# Substitutions in an antibody Fv against a bacterial LysR-type protein

The target was a bacterial HTH lysR-type domain-containing protein, possibly a single domain of it: MDIPFTLRQIQYFQAAASAGSIAAAAKHMNITPTALALALDELEKQLGLTLILRRKGRGVVLTSDGQRILEKSEDLIGSS

The starting Fv, numbered sequentially along each chain, was: VH: EVKLLESGPGLVAPSESLSITCTISGFSLTDYAVSWIRQPPGKGLEWLGVIRPGGSTSFNSLFKSRLSITRDNSKSQVFLEMDSLQTDDTAMYYCAKLLPNGTLDYWGQGTSVTVSS VL: EIVMTQSPKFMSTSIGDRVNITCKATQNVFLFLTWYQQKPGQSPQALIFLIFARMTGVPARFTGSGSGTDFTLTINNVKSEDLADYFCLQSFSSEFTFGSGTKLEIK

The two are predicted to dock like this:
């Protein structure tokens, strides 16, 4: 199985989407904001999609592709 | 810009071996995998196998005993070898660039191989 | 091996119609379903990856949907240039498998 991302990266994405910010998600996931941002960058690179837009002072906003991945992410996590 | 070009023998006698070279440009074999696909005349696509950036391979189980995929990173070439060809191995043979997300985003034009006495 | 069953095998349609092409997998393939178009005399080209994402340059009238084992490619407002064979591909397992293909003809 040649899955291009880790379950951890999906979990970080879910946390960022839920919390609405990298900083809050990183605090929840007990890692640095830089580490969480790098993991999200790698997830986007591996999928070939832009999932989030990071707006200064406004946190995280999902793209339409990001929303679709979020909706399908429960299947990815539950089946692993 | 990304390009792939297949080069093969055209005609092969039954029971002989097939060698096809895929020459690539516009990307590095250390960054992206390359898959081989074939298409018998008037029929569908058959995935044959892949070689990955790290050099590992996977094959279609129907062909695994007859296939070898190798590469030369310095020449930007991928090689398909197939043994013991029969007439039903007659097909168009393609190489294609494989993205981590599972997409074959660039394909060669294909090379036609006919297996006939 | 994951078998991809594609239907219909052949479809004849009119310009302006809406067309659905389906793929069913024998096992869950998660997100790893790609649709390809092959016009006469050409190599295949990727249309839609990760079930729903259009490749650059693919018109919005092509949409992908489904999940798990059941997938649909929809062509809205069919145009003459859509005359082609269409294939799904699963890339979840290390051994990839194509669907059997659908030949779309325009009346």
């Amino acid at each position: 199985m040649d899955i291009p991302f880790t379950l951890r990266q999906i979990q970080y994405f879910q946390a960022a989407a839920s919390a609405g910010s990298i900083a809050a998600a990183a605090k929840h996931m007990n890692i640095t904001p830089t580490a969480l941002a790098l993991a999200l960058d790698e997830l986007e690179k591996q999928l070939g999609l832009t999932l989030i837009l990071r707006r200064k002072g406004r946190g995280v906003v999902l793209t339409s592709d990001g929303q679709r991945i979020l909706e399908k992410s429960e299947d990815l996590i539950g089946s692993s | 810009e990304v390009k792939l070009l297949e080069s093969g023998p055209g005609l092969v006698a039954p029971s002989e071996s097939l060698s096809i070279t895929c020459t690539i440009s516009g990307f590095s074999l250390t960054d992206y995998a390359v898959s081989w696909i074939r298409q018998p005349p008037g029929k569908g696509l058959e995935w044959l196998g892949v070689i990955r950036p790290g050099g590992s391979t996977s094959f279609n189980s129907l062909f695994k005993s007859r296939l070898s995929i190798t590469r030369d990173n310095s020449k930007s070439q991928v090689f398909l070898e197939m043994d013991s060809l029969q007439t039903d191995d007659t097909a168009m043979y393609y190489c294609a660039k494989l993205l981590p997300n599972g997409t074959l985003d660039y394909w060669g034009q294909g090379t036609s191989v006919t297996v006939s006495s | 091996e994951i078998v991809m069953t594609q239907s219909p095998k052949f479809m004849s349609t009119s310009i302006g119609d809406r067309v659905n092409i389906t793929c069913k997998a024998t096992q869950n393939v998660f997100l790893f379903l790609t649709w390809y178009q092959q016009k006469p005399g050409q190599s295949p080209q990727a249309l839609i990856f990760l079930i729903f994402a259009r490749m650059t340059g693919v018109p919005a009238r092509f949409t992908g949907s489904g999940s798990g084992t059941d997938f649909t490619l929809t062509i809205n407002n069919v145009k003459s240039e859509d005359l082609a064979d269409y294939f799904c591909l699963q890339s979840f397992s290390s051994e990839f498998t194509f669907g059997s293909g659908t030949k779309l003809e325009i009346k």

All structures and binding effects described here were computed, and none was measured.

## 1. Light 30, 31 and 52

Light F30→H + L31→F + F52→L ranked far worse than the starting design, which remained the parent. In the parent, light F30 lay against target L76 and S79, and light L31 against target K72 and L76. Light F52 covered target D65, R68, I69 and K72, a helical surface where a flat ring can rest on the carbon stems of charged side chains. The candidate could not be placed reliably, so its own contacts were unknown.

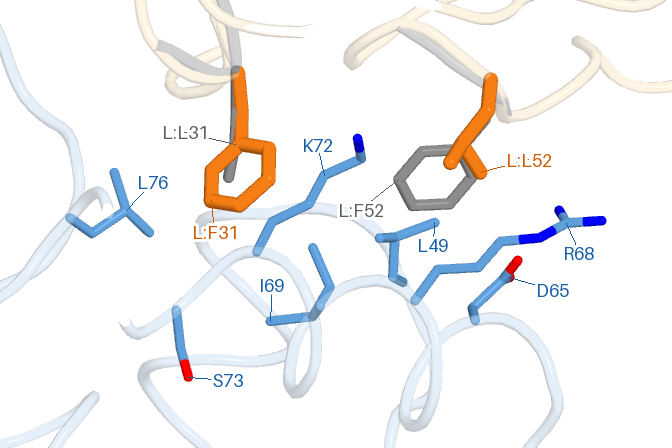
Light F52→L and L31→F overlaid on the parent's pose near target D65, R68, I69, K72 and L76, with old side chains gray, new ones orange and target residues blue. Throughout, dashed lines are the polar contacts of just the one model drawn; the text follows the consensus of the predictions, so the two can differ.

## 2. Light 31, 52 and 92

Light L31→I + F52→R + F92→L was predicted to be severely damaging and was dropped. No dependable binding mode emerged. Light F92 had contacted target M1, and leucine offered less surface there. Arginine at light 52 might have paired with target D65, but it also brought positive charge toward target R68 and K72.

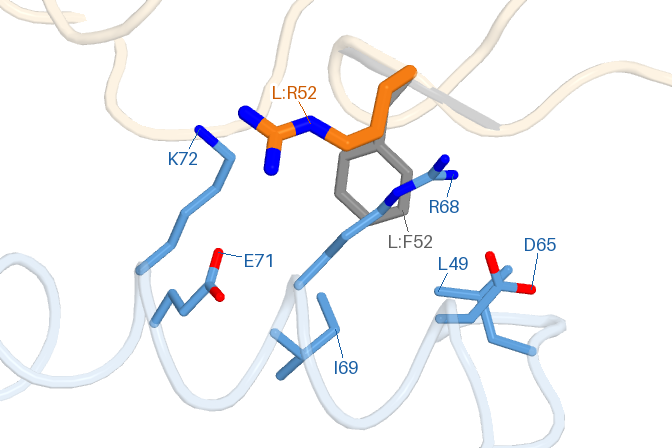
Light F52→R superimposed on the parent's pose beside target D65, R68, I69 and K72.

## 3. Light 55 and 96

Light M55→A + F96→L was predicted to be tolerated, ranking about level with the parent, which was retained. Neither position made a persistent contact with the target before or after. Although both belonged to CDR loops, trimming them apparently took nothing from the interface.

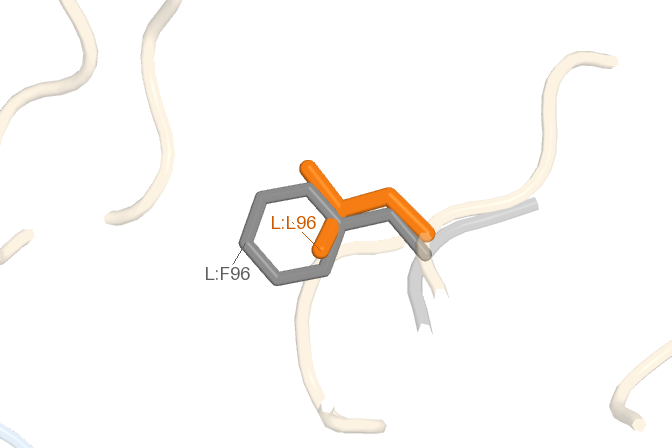
Light F96→L, with no target residue close enough to be drawn.

## 4. Heavy 100, light 50 and 52

Heavy P100→W + light L50→V + light F52→K was a far poorer predicted binder and was discarded. Heavy P100 had rested on target Q46, and light L50 on target L47 and L49. The new pose was uncertain. Tryptophan added bulk and removed proline's backbone constraint, valine shortened a hydrophobic contact, and lysine replaced the ring at light 52. Any of these could have contributed.

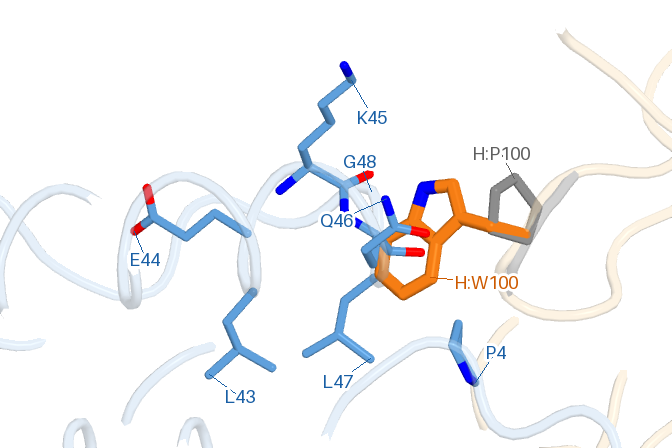
Heavy P100→W laid onto the parent's pose near target K45, Q46 and L47.

## 5. Light 30, 50 and 52

Light F30→W + L50→G + F52→A was predicted to destabilize the complex greatly, so the parent stood. No convincing pose was found. Glycine and alanine removed most of the nonpolar surface that had met target L47, L49 and I69, a loss that a larger ring near target L76 seemed unlikely to repay.

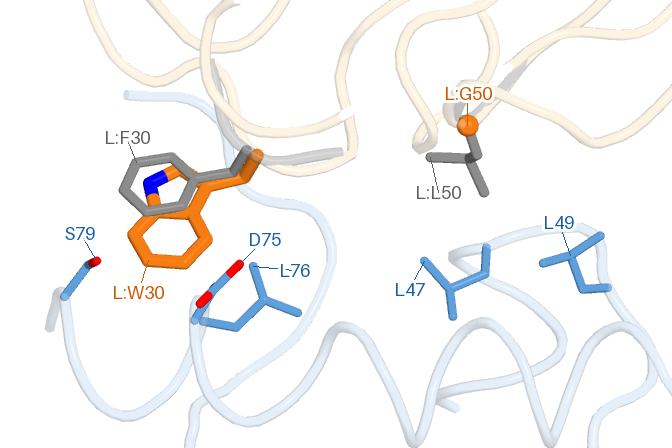
Light F30→W and L50→G overlaid on the parent's pose with target L47, L49, L76 and S79.

## 6. Light 51 and 53

Light I51→V + A53→S ranked much worse and was rejected. Light I51 had leaned on target K72, while light A53 only grazed target L49. The chemical changes were small, one methyl group lost and one hydroxyl gained, yet the candidate had no trustworthy pose. The old contacts did not explain so large an effect.

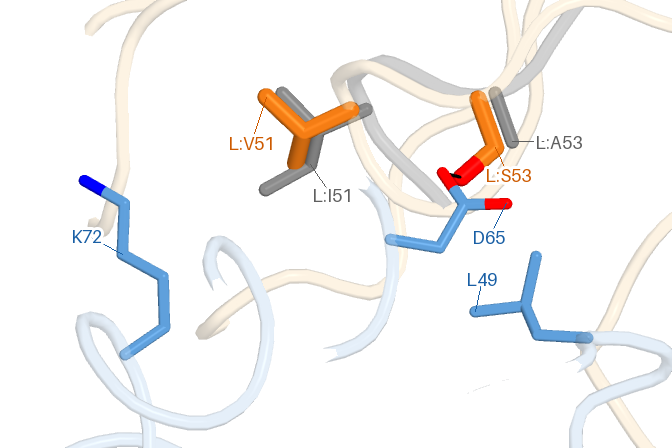
Light A53→S and I51→V with target L49, D65 and K72.

## 7. Heavy 52 and light 52

Heavy R52→K + light F52→S was predicted to impair binding sharply and was not kept. Heavy R52 had formed a salt bridge with target D2. Lysine preserved the charge but lacked arginine's reach and forked hydrogen-bonding group, while serine could not cover the helical surface as light F52 had. With the pose unresolved, the fate of the bridge was unknown.

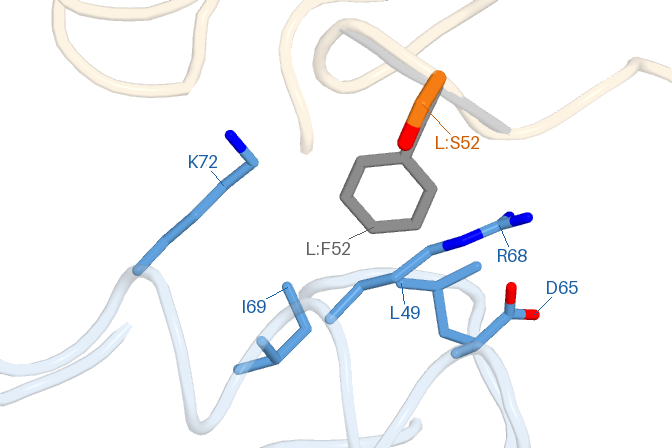
Light F52→S superimposed on the parent's pose near target D65, R68, I69 and K72.

## 8. Heavy 100, light 49 and 51

Heavy P100→V + light F49→R + light I51→V proved a much poorer predicted binder, leaving the parent unchanged. Light F49, a framework residue, had sat against target L49, and arginine put a charge at that nonpolar contact. The candidate could not be positioned with confidence. It also shared light I51→V with candidate 6, which cast suspicion on that substitution without isolating it.

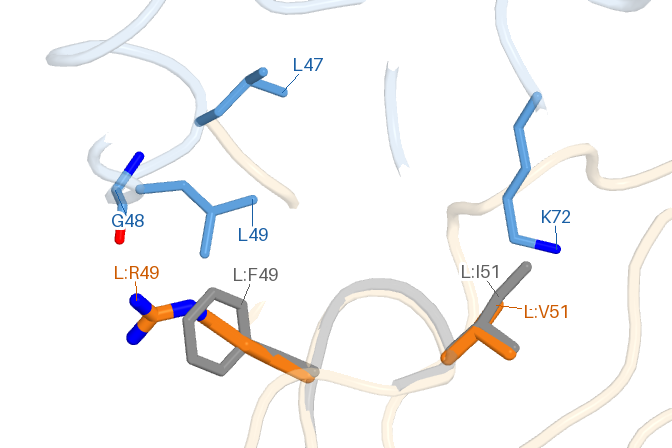
Light F49→R and I51→V laid onto the parent's pose beside target L47, L49 and K72.

## 9. Light 31 and 32

Light L31→I + F32→V was predicted to improve binding and became the new parent. Light L31 had contacted target K72 and L76, whereas I31 contacted target F5 and K72. Light F32 had covered target P4 and F5, and V32 kept only P4. Elsewhere, light F92 gained a contact with target I3.

Target F5 thus changed partners. Removing the ring at light 32 may have let CDR-L1 settle more closely around it, although neither substitution was tested alone. Light L31→I had also appeared in candidate 2, so that loss probably reflected its companions or the ring still present at light 32.

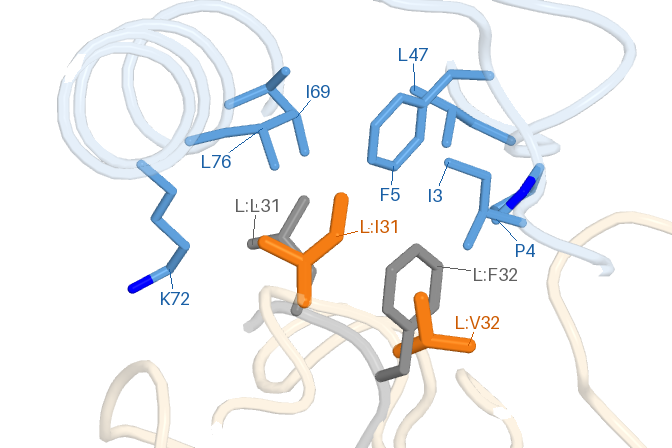
Light L31→I and F32→V among target P4, F5, K72 and L76.

## 10. Light 30, 32 and 92

Light F30→L + V32→I + F92→P was predicted to be advantageous, and all three substitutions were carried forward. Light F30 had by then been contacting only target L76, while L30 reached both L76 and target I3. Light I32 kept the contact with target P4. Light P92 merely brushed target M1, D2 and I3, where F92 had rested on M1 and I3.

Branched aliphatic side chains seemed to suit the hydrophobic surface between the target's N-terminal loop and its C-terminal helix. Proline may also have stiffened CDR-L3, but the gain could not be assigned to one substitution.

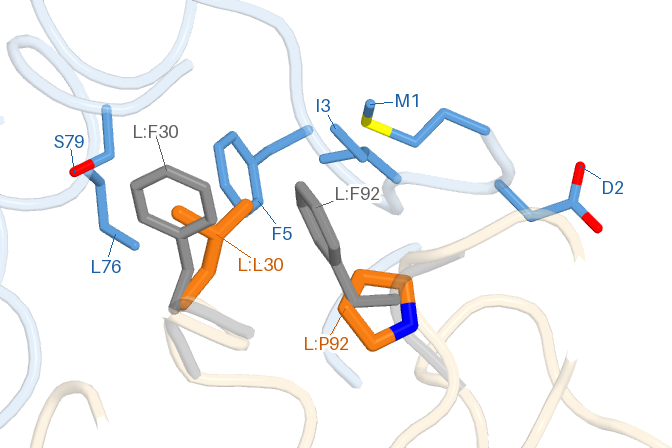
Light F30→L and F92→P near target M1, D2, I3 and L76.

## 11. Light 50 and 92

Light L50→F + P92→K ranked far below the new parent and was dropped. Light F50 kept the contacts with target L47 and L49 and added target P4. Light K92, like the proline, barely reached the target's N-terminus. Elsewhere, heavy R52 lost its salt bridge to target D2, light L30 lost target I3, and light I31 lost target F5. The larger ring or the lysine may have displaced the target's N-terminal loop, at a cost exceeding the local gain.

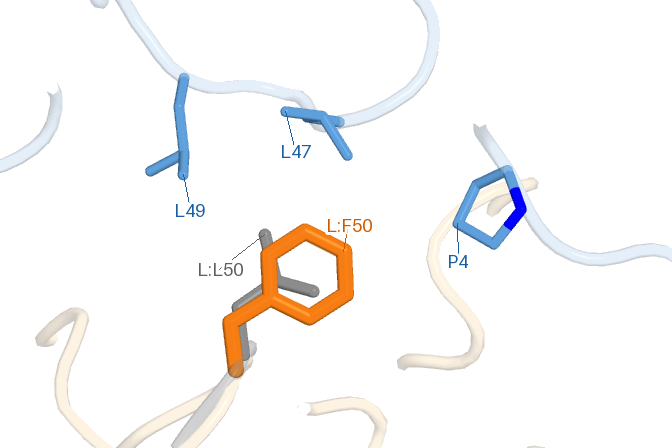
Light L50→F with target P4, L47 and L49.

## 12. Light 31 and 93

Light I31→V + S93→T was a poorer predicted binder and was set aside. In the parent, light I31 spanned target F5, K72 and L76, but V31 no longer reached F5. Light 93 only traded a faint contact with target M1 for one with D2. The missing methyl group at light 31 was therefore the likelier cause, though it was not isolated.

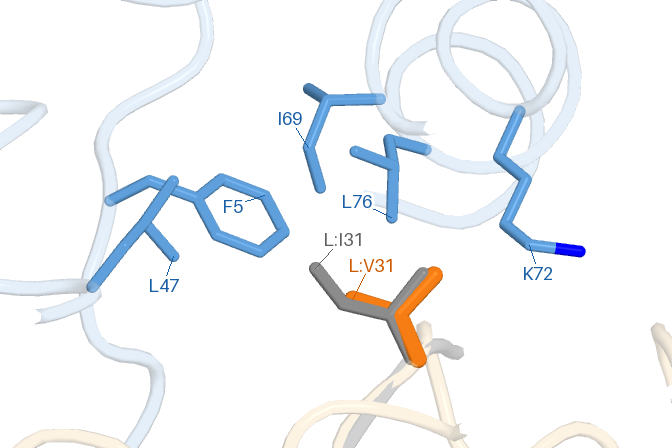
Light I31→V near target F5, K72 and L76.

## 13. Heavy 100 and 101, light 52

Heavy P100→N + heavy N101→F + light F52→L was predicted to be highly damaging, and the parent was kept. No reliable pose remained. Heavy P100 had only skimmed target P4 and Q46, but heavy N101 had both rested on target L47 and hydrogen-bonded to its backbone, a bond that a phenylalanine side chain cannot make. The candidate also gave up the ring of light F52, whose contacts now included target L49.

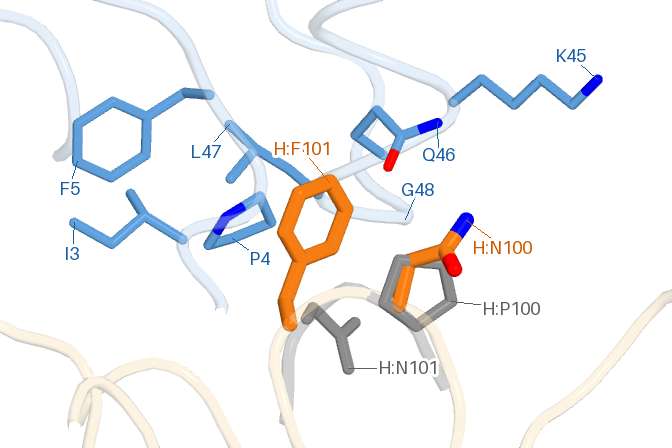
Heavy N101→F and P100→N overlaid on the parent's pose near target P4, Q46 and L47.

## 14. Heavy 52, light 92 and 93

Heavy R52→Y + light P92→H + light S93→F was predicted to destabilize the complex and was not adopted. Heavy Y52 lay against target M1 instead of forming the salt bridge with target D2. Light 92 and 93 went from glancing contacts to firmer ones: H92 rested on target I3, and F93 made a backbone-to-backbone hydrogen bond with target M1. These gains at a probably mobile chain end apparently did not replace the charge pair.

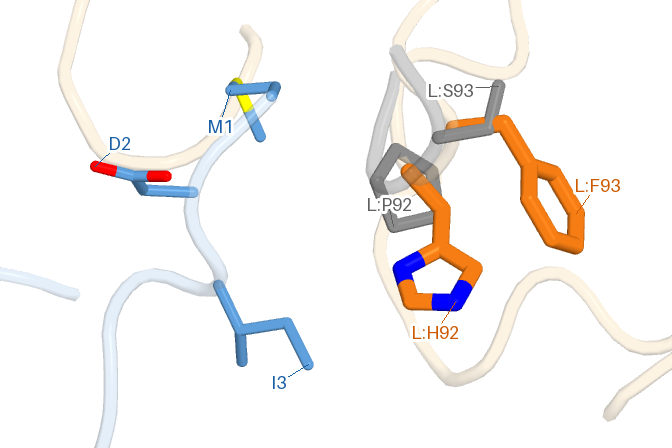
Light P92→H and S93→F beside target M1, D2 and I3.

## 15. Heavy 52, light 31 and 92

Heavy R52→E + light I31→Q + light P92→Q ranked much worse, and the parent again stood. The binding mode was uncertain. Glutamate put a negative charge where heavy R52 had paired with the acidic target D2, and light Q31 brought a polar amide to the site between target F5 and L76. Both were plausible liabilities, while light P92 had little direct contact to lose.

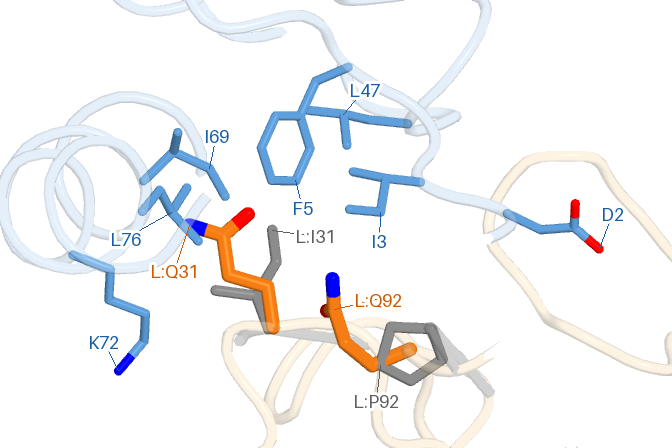
Light I31→Q and P92→Q superimposed on the parent's pose near target D2, I3, F5, K72 and L76.

## 16. Light 30 and 50

Light L30→A + L50→V was predicted to impair binding and was rejected. Light L30 had fitted against target I3 and L76, whereas A30 only grazed these and target F5. Light V50 kept target L49 but lost L47. Heavy N101 gained a backbone-to-backbone hydrogen bond with target Q46, which apparently did not offset the reduced hydrophobic contact.

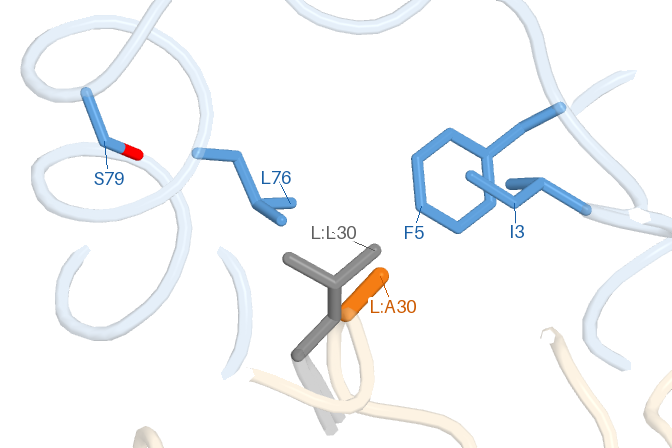
Light L30→A near target I3, F5, L76 and S79.

## The resulting design

Candidate 10 was the best overall. It differed from the start by light F30→L + L31→I + F32→I + F92→P, ranked far better than the start, and had a confidently predicted interface.

Its sequence was: VH: EVKLLESGPGLVAPSESLSITCTISGFSLTDYAVSWIRQPPGKGLEWLGVIRPGGSTSFNSLFKSRLSITRDNSKSQVFLEMDSLQTDDTAMYYCAKLLPNGTLDYWGQGTSVTVSS VL: EIVMTQSPKFMSTSIGDRVNITCKATQNVLIILTWYQQKPGQSPQALIFLIFARMTGVPARFTGSGSGTDFTLTINNVKSEDLADYFCLQSPSSEFTFGSGTKLEIK

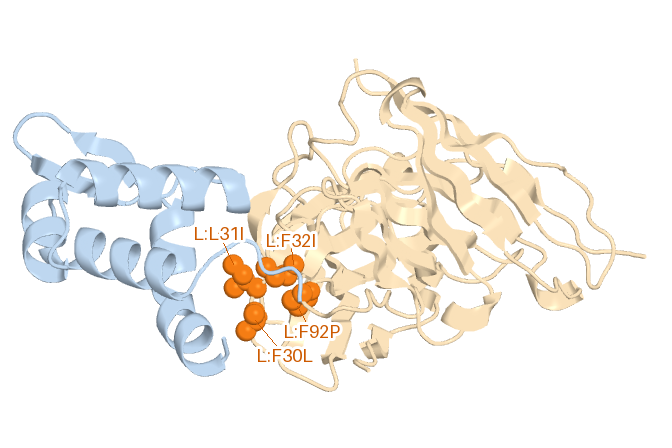
The whole final complex, with the target pale blue, the binder pale orange and the side chains that differ from the start as orange spheres.

## What the predictions favored

The predictions favored a largely hydrophobic light-chain surface. In CDR-L1, this meant medium-sized, branched side chains: light L30 against target I3 and L76, light I31 against target F5, K72 and L76, and light I32 against target P4. Nearby, they favored keeping light F49 on target L49, light L50 on target L47 and L49, light I51 on target K72, and the ring of light F52 across target L49, D65, R68, I69 and K72.

The main polar anchors were heavy R52, salt-bridged to target D2, and heavy N101, hydrogen-bonded to the backbone of target L47. Light N28 added a hydrogen bond to target S79, and the backbone of light G66 one to target K72. Proline at light 92 was compatible with the best ranking despite little contact.

The predictions argued against shortening light 30, 31, 50 or 51 from these residues, enlarging light 50, putting charged or polar groups into the hydrophobic contacts, and replacing heavy R52 or N101. Every candidate lacking light F52 ranked far worse. Since substitutions always came in combinations, these preferences remained inferences about individual positions.